Target, a DUF4911 domain-containing protein from Negativicutes: MNEIIKLKISPKNINFFNRIMEGYEYLGVVTTLDKNAGILIISTTKDFYEDVLGIVENMPIPVIRIKSS

Starting antibody Fv, with heavy (HC) and light (LC) chains each numbered sequentially: VH: QVQLVQSGAEVKKPGSSVKVSCKASGGTSKSLIISWVRQAPGQGLEWMGRIIPAVGLTNYAQKFQGRVTITADKSTSTAYMELSSLRSEDTAVYYCARITYDLDSNSFINYMNVWGQGTAVTVSS VL: DIQMTQSPSSLSASVGDRVTITCRASQSIGNALSWYQQKPGKAPKLLIYAASNLQSGVPSRFSGSGSGTDFTLTITSLQPEDFATYYCQQSLGLTYTFGQGTKVEIK

Predicted complex (target, then binder):
């Protein structure tokens, strides 16, 4: 998994987000970088990168995509 | 690089259903988000819905909610759009298109850069 | 759903003219707007995404501008092959919306 999607969400939603993404673990793996700031990454592949973006966009919570670099 | 090839024209009676196929070739099927757009004769483009085949996640335009069903078969890289309870107003050309996300962005910018050839569906008594 | 209103519905212009087509969103969409060209009997073709980014292979005479609610497609020197219908499309939400289209006719 060589592709990174960096996200910001409200800290109160981290557990919900992780539970949803566990259902899609074959597409990507979530790592919490800063629990208090709500900064997460999803490690994925080129083959699934756009699928993961579509899934995250469909989340029933506010999700902000931020540049990984 | 990806090409989308749709099934052939259909003539249908009011009250019936139509199922149009859209087969992708020349690319990977694992990241193949497909959108459906129709165009009635002399009219503009009308977005119907989309599917993320990897997870079967769909979004539908409000106008078609309850009548449209979009599915996909990952093993054949094929998406399907089924429209039920057909009326004469459903006479249109139906397009599929691949959705591409802008990979260098701090947002969810996306666009439809590859289109199928269109499938004419005529609904008449 | 976010409504997209194009203006004008049609226009006639001569080869070499500067043509401007506008698109207005019913709410702010940031830069989540694309422009498409469609010739009779053909599928639409993407011209511009993210309001101003020119798609690969599209001639540089095409440009897009705007953000928020007001957007413009400009053709700086109209060519005979630019005879077509043009559509804007918003992609901010999970459901997309097209403008009603602008037909460009060559005099």
């Amino acid at each position: 998994m060589n592709e990174i999607i960096k996200l910001k969400i409200s800290p109160k939603n981290i557990n919900f987000f992780n539970r949803i993404m566990e259902g899609y673990e074959y597409l990507g793996v979530v790592t919490t970088l800063d629990k208090n700031a709500g900064i997460l990454i999803i490690s994925t592949t080129k083959d699934f990168y756009e699928d993961v973006l579509g899934i995250v966009e469909n989340m029933p919570i506010p999700v902000i995509r931020i540049k990984s670099s | 690089q990806v090409q989308l090839v749709q099934s052939g024209a259909e003539v249908k009676k009011p009250g019936s259903s139509v199922k149009v196929s859209c087969k992708a070739s020349g690319g990977t099927s694992k990241s193949l988000i497909i959108s459906w757009v129709r165009q009635a004769p002399g009219q503009g483009l009308e977005w119907m819905g989309r599917i993320i085949p990897a997870v079967g996640l769909t979004n539908y335009a409000q106008k078609f909610q309850g009548r449209v069903t979009i599915t996909a078969d990952k093993s054949t890289s094929t998406a399907y759009m089924e429209l039920s309870s057909l009326r004469s107003e459903d006479t249109a050309v139906y397009y599929c298109a691949r959705i591409t996300y802008d990979l260098d962005s701090n947002s969810f910018i996306n666009y439809m850069n590859v289109w199928g050839q269109g499938t004419a569906v005529t609904v008449s008594s | 759903d976010i409504q997209m209103t194009q203006s004008p519905s049609s226009l006639s212009a001569s080869v070499g003219d500067r043509v401007t087509i506008t698109c207005r969103a019913s709410q702010s969409i940031g830069n989540a707007l694309s422009w498409y060209q469609q010739k009779p009997g053909k599928a639409p073709k993407l011209l511009i995404y993210a309001a101003s980014n020119l798609q690969s292979g599209v001639p540089s005479r095409f440009s897009g501008s705007g953000s928020g609610t007001d957007f413009t497609l400009t053709i700086t020197s109209l060519q005979p092959e630019d005879f077509a219908t043009y559509y804007c499309q918003q992609s901010l939400g999970l459901t997309y919306t097209f403008g009603q289209g602008t037909k460009v006719e060559i005099k």

All structures and outcomes here are model predictions, and none is an experimental measurement.

## Trial 1

What happens when HC changes from L to R at position 103, in CDR-H3?

Prediction: The variant outperforms the starting design in silico and becomes the incumbent. L103 rests against target Y49 and makes a backbone hydrogen bond to target R65. Arginine keeps both, adds a backbone bond to Y49 and reaches target strand residue E3 with a salt bridge, a plausible source of the gain.

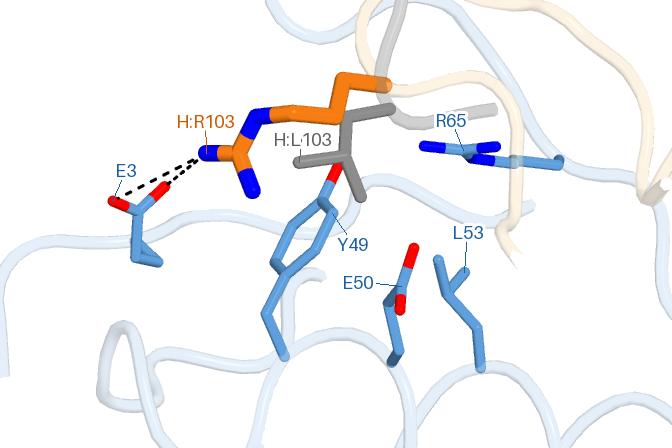
HC L (gray) to R (orange) at position 103, with target E3, Y49 and R65 in blue. In every panel, a dashed line is a polar contact in that particular model; the text counts only contacts that most of the models share.

## Trial 2

How does Y to S at HC position 101, in CDR-H3, compare?

Prediction: It severely underperforms the incumbent in silico. Y101 lies along a target helix, covering E50, L53 and G54, with hydrogen bonds from its backbone to E50 and its side chain to E57. The serine variant cannot be placed reliably, probably because serine is too short to span that surface.

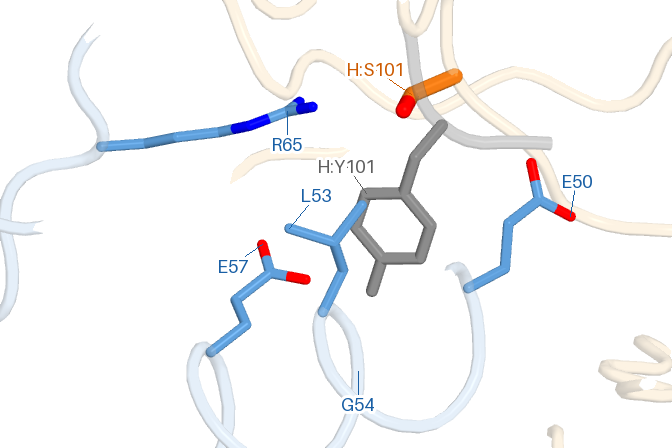
HC Y to S at position 101, overlaid on the earlier pose near target E50, L53 and E57.

## Trial 3

What follows from two HC mutations, L to Y at position 57 and Y to E at position 101?

Prediction: The pair underperforms by a wide margin in silico. In the incumbent, L57 of CDR-H2 leans on target N58, but this variant's placement is uncertain. Glutamate would replace the ring with a negative charge near target E50 and E57, a likely liability, though the mutations are not separated.

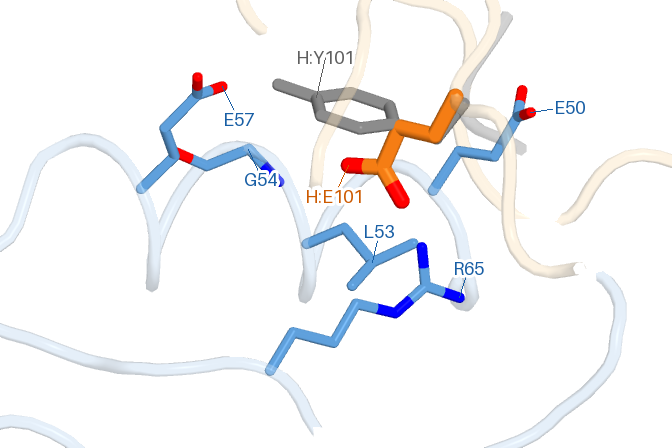
HC Y to E at position 101, overlaid on the earlier pose near target E50 and E57.

## Trial 4

How does T to R at HC position 100 fare alongside L to Y at LC position 92?

Prediction: Together they outperform the incumbent in silico and are carried forward. HC T100 only grazes target E50, whereas arginine lies against it and forms a salt bridge. LC position 92, in CDR-L3, goes from no lasting contact to brushing target E57. The charge pair is the likelier explanation, but neither mutation is isolated.

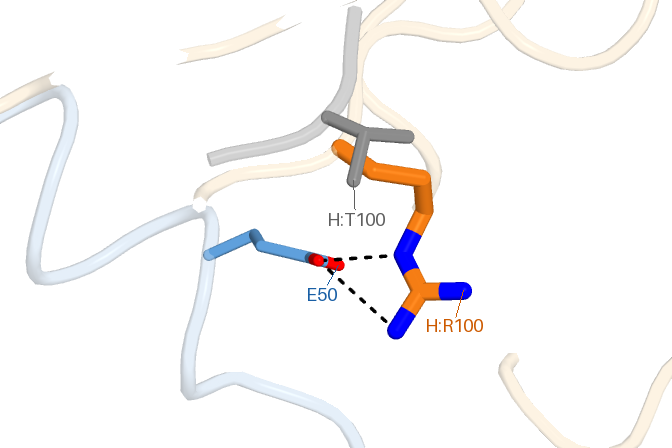
HC T to R at position 100, beside target E50.

## Trial 5

What about M to L at position 112 and N to D at position 113, both in HC?

Prediction: This variant underperforms in silico. Neither CDR-H3 position holds onto the target before or after. Yet HC R98 loses its salt bridge to target E50, and HC A54 its backbone bond to target D51, suggesting an indirect effect on the loops.

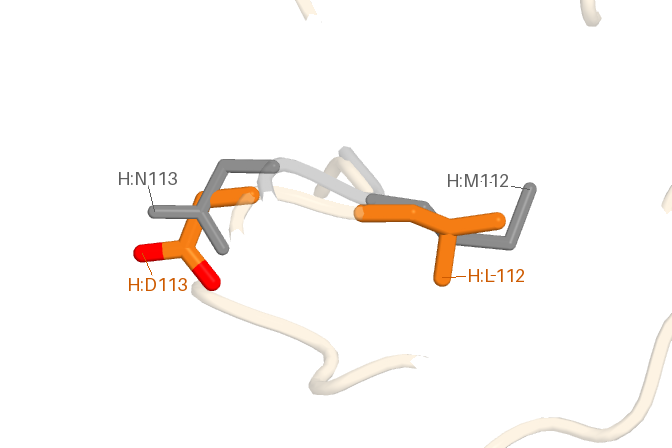
HC M to L at position 112 and N to D at position 113, with no target residue close enough to draw.

## Trial 6

What is the effect of D to W at HC position 104?

Prediction: In silico, it underperforms heavily. D104 hydrogen-bonds to S68 and S69 at the target's C-terminal end. Tryptophan gives up these bonds and only skims target R65 and K67. A compact hydrogen-bond acceptor seems to suit this polar loop better than a bulky ring.

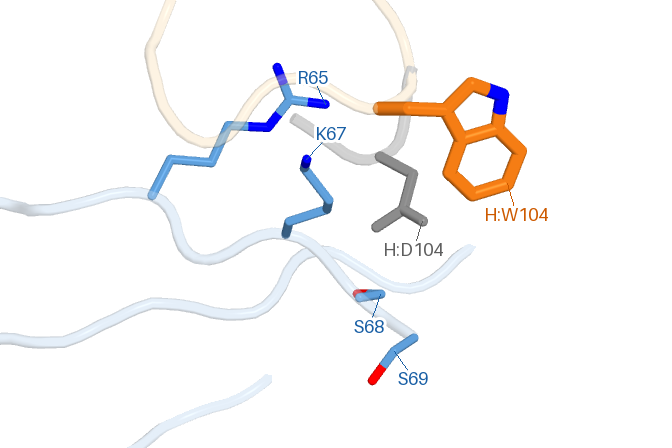
HC D to W at position 104, near target R65, K67, S68 and S69.

## Trial 7

How do N to D at HC position 106 and N to S at LC position 31 fare?

Prediction: They roughly match the incumbent in silico and are not kept. HC N106 skirts target R65, I66 and K67. Aspartate settles against K67, but without a salt bridge, and LC position 31 has no lasting target contact either way.

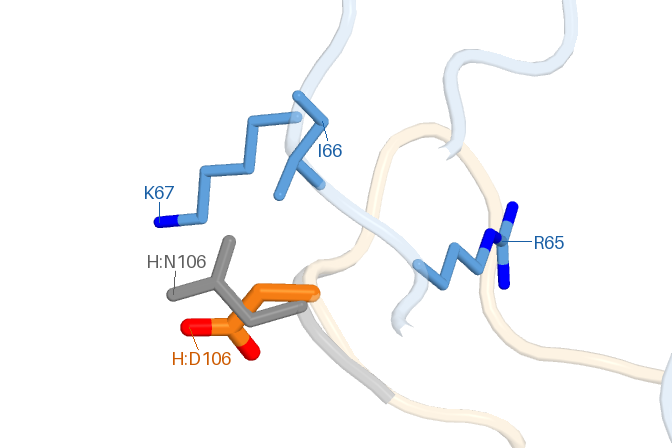
HC N to D at position 106, near target R65, I66 and K67.

## Trial 8

What if HC takes L to Y at position 57 and Y to L at position 101?

Prediction: The result underperforms drastically in silico. No dependable pose emerges to compare with the old contacts of HC L57 (target N58) and HC Y101 (the target helix). Leucine lacks tyrosine's flat ring and hydroxyl, so hydrophobicity alone may be insufficient, although HC Y57 could share responsibility.

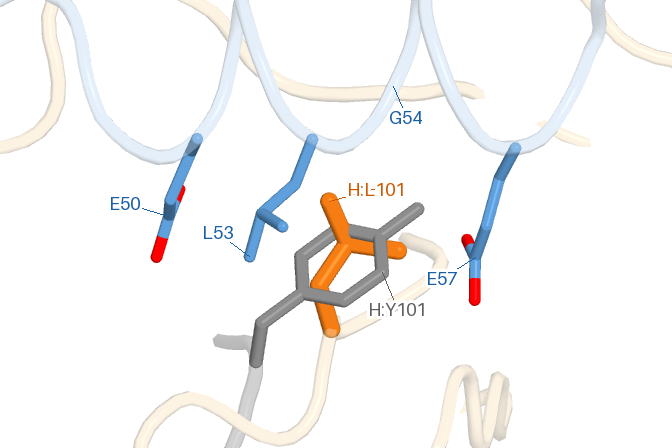
HC Y to L at position 101, near target E50, L53, G54 and E57.

## Trial 9

What comes of R to Q at position 100 with N to R at position 106, both in HC?

Prediction: The combination greatly underperforms in silico. Neutral glutamine loses the salt bridge to target E50 and hardly meets it, while HC R98 loses its own bridge to E50. HC R106 sits loosely by target R65 and K67, where like charges may repel. Either mutation could be costly.

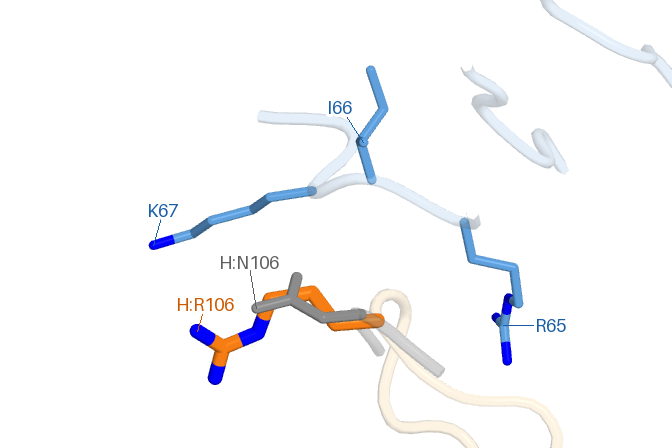
HC N to R at position 106, near target R65, I66 and K67.

## Trial 10

Where do P to M at position 53 and N to D at position 106 leave HC?

Prediction: The variant outperforms the incumbent in silico and replaces it. HC position 53 loses a faint contact with target D51, and position 106 stays at the fringe of target R65, I66 and K67. HC I52 gains contact with target I55, while HC S31, I33 and A54 each lose some packing. Replacing proline may let CDR-H2 resettle, but the contacts do not clearly explain the gain.

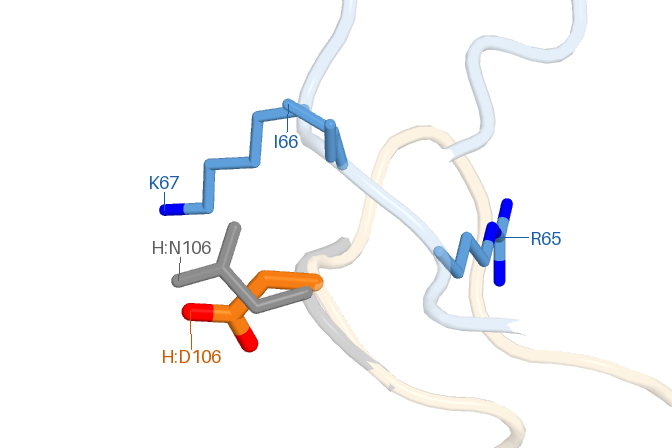
HC N to D at position 106, with target R65, I66 and K67.

## Trial 11

How does R to N at HC position 100 do on its own?

Prediction: It underperforms in silico. Asparagine still touches target E50 but cannot form arginine's salt bridge. HC R98 regains a bridge to E50, while HC R50 loses one to target E57. This single mutation supports a long, positive side chain at position 100.

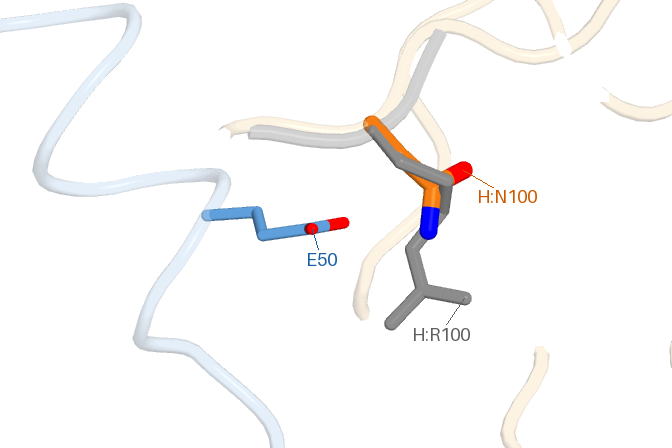
HC R to N at position 100, beside target E50.

## Trial 12

What happens with L to I at position 32 and N to Y at position 59 in HC?

Prediction: Here the design underperforms sharply in silico. HC position 32 remains marginal to target D51. HC N59 hydrogen-bonds to target N58, whereas tyrosine presses against that residue and bonds to its backbone. HC R50 trades its salt bridge with target E57 for a hydrogen bond to N58, so the ring may be crowding its neighbors, though it is not tested alone.

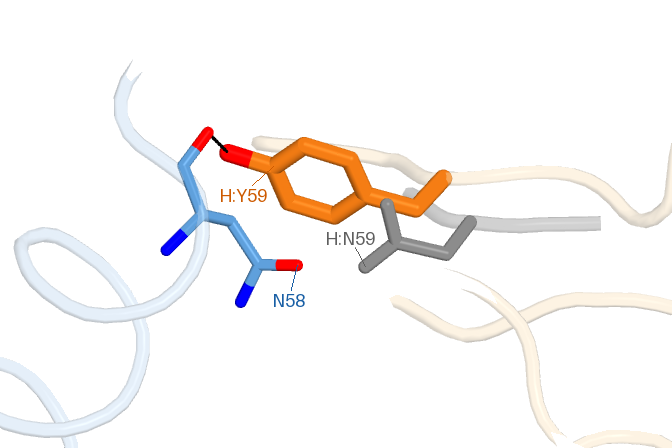
HC N to Y at position 59, beside target N58.

## Trial 13

How does R to Y at HC position 100 combine with L to M at LC position 94?

Prediction: The two substantially underperform in silico. Tyrosine forfeits the salt bridge and scarcely reaches target E50. LC L94 nestles against target E57 and N58, but methionine retains only N58. Both losses could contribute.

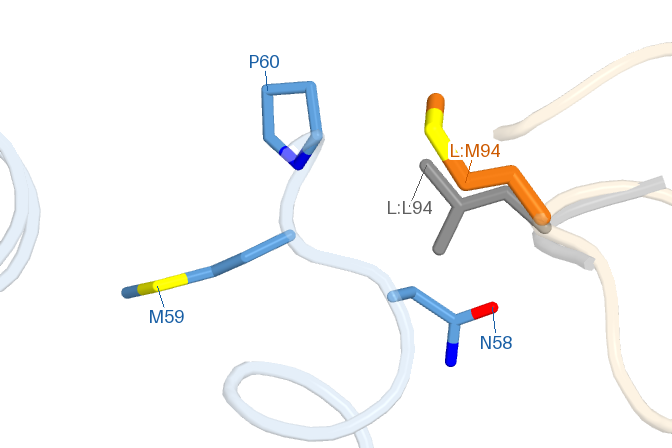
LC L to M at position 94, with the old binder overlaid on the new pose near target N58, M59 and P60.

## Trial 14

What does Y to G at HC position 101 do?

Prediction: It underperforms severely in silico. The antibody adopts a different pose, with glycine's backbone bonding to target N58 and tyrosine's contacts along the helix gone. As with serine, the ring appears necessary to hold the original arrangement.

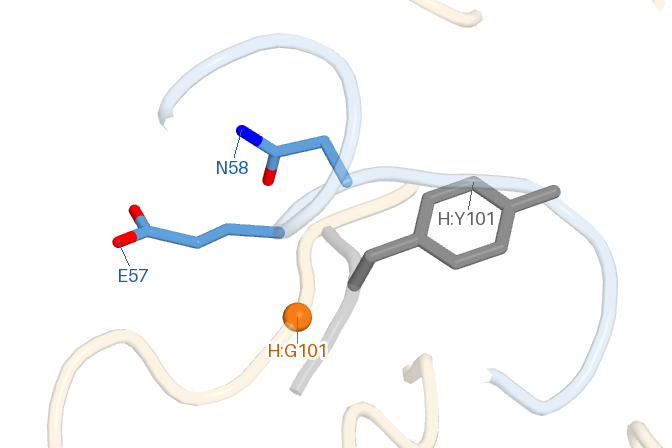
HC Y to G at position 101, with the old binder overlaid on the new pose near target E57 and N58.

## Trial 15

What results from L to N at position 57 and R to I at position 103 in HC?

Prediction: The incumbent outperforms this pair in silico. Asparagine leaves target N58 and only brushes target Y24 and I55. Isoleucine still meets target Y49 but cannot bridge to target E3. That fits the advantage of arginine in trial 1, although position 57 may also matter.

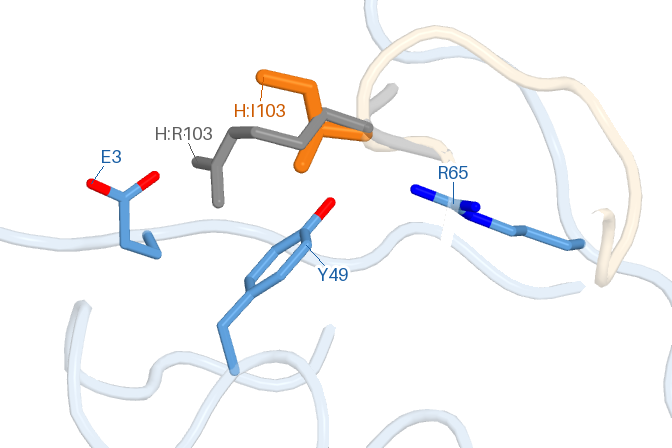
HC R to I at position 103, near target E3, Y49 and R65.

## Trial 16

How do N to S at HC position 110 and L to I at LC position 94 compare?

Prediction: They perform about level with the incumbent in silico, and it stays. Serine drops a faint contact with target E57, while isoleucine preserves leucine's fit against target E57 and N58. HC R50 loses its bridge to E57 and HC L57 gains contact with target I55, with little net effect.

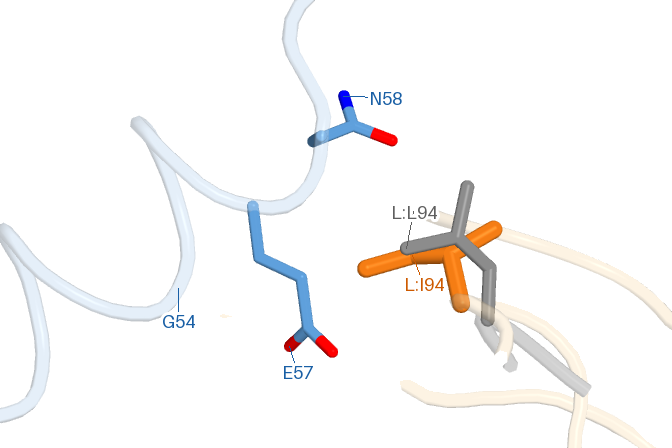
LC L to I at position 94, near target G54, E57 and N58.

## Trial 17

What is the outcome of S to I at HC position 31, in CDR-H1?

Prediction: This mutation underperforms by a large margin in silico. Serine hydrogen-bonds to target D51, while isoleucine has no hydroxyl and keeps no lasting contact. HC D104 and S105 also lose hydrogen bonds to the target, suggesting that the disturbance spreads to CDR-H3.

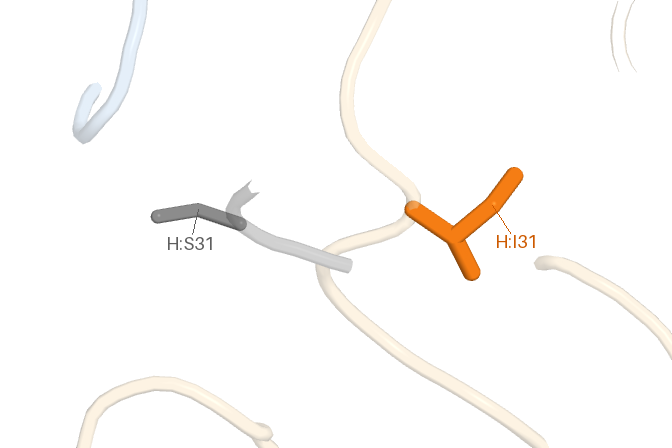
HC S to I at position 31, with the old binder overlaid on the new pose and no target residue within drawing range.

## Trial 18

What if HC carries I to R at position 52 and Y to V at position 101?

Prediction: In silico the variant underperforms badly. HC I52 normally fits against target D51, G54 and I55, but this complex cannot be modelled with confidence. Arginine may be too large there, though removing HC Y101 could suffice to explain the result.

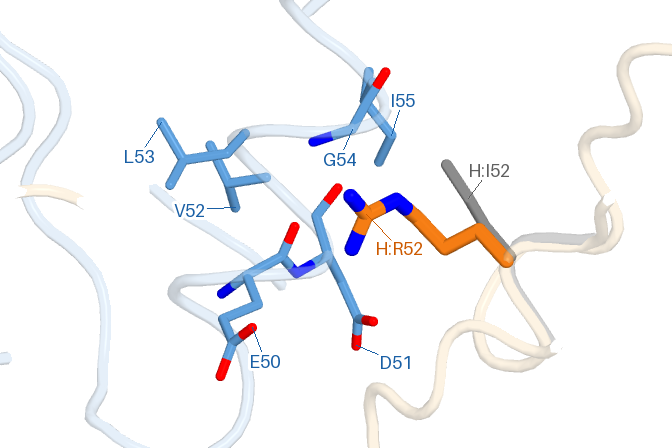
HC I to R at position 52, overlaid on the earlier pose near target D51, G54 and I55.

## The resulting design

The overall best is the incumbent from trial 10, which far outperforms the starting design in silico and has a confidently predicted interface. It carries HC M53, R100, R103 and D106, plus LC Y92.

Its sequence: VH: QVQLVQSGAEVKKPGSSVKVSCKASGGTSKSLIISWVRQAPGQGLEWMGRIIMAVGLTNYAQKFQGRVTITADKSTSTAYMELSSLRSEDTAVYYCARIRYDRDSDSFINYMNVWGQGTAVTVSS VL: DIQMTQSPSSLSASVGDRVTITCRASQSIGNALSWYQQKPGKAPKLLIYAASNLQSGVPSRFSGSGSGTDFTLTITSLQPEDFATYYCQQSYGLTYTFGQGTKVEIK

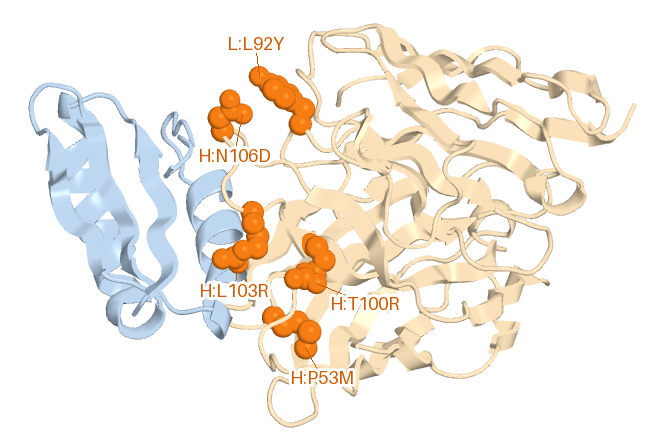
The final complex, with the target in pale blue, the binder in pale orange and side chains that differ from the start as orange spheres.

## What this target wants

The predictions favor tyrosine at HC 101, spanning the target helix from E50 to E57, flanked by arginines at HC 100 and 103 that pair with target E50 and E3. They also favor small polar side chains at HC 31 (serine, for target D51) and HC 104 (aspartate, for target S68).

The modelled interface further rests on hydrophobic HC I52, V55, L57 and F108, on polar HC R50 and N59, and on CDR-H3 backbone bonds to target R65, though none is tested alone. LC 94 appears to accept leucine or isoleucine.

The predictions argue against replacing HC Y101, removing either added arginine, or putting bulky hydrophobic residues at HC 31 or 104. Tyrosine at HC 59, arginine at HC 106 and mutations at HC 112 and 113 also look unfavorable, but that evidence comes only from paired mutations.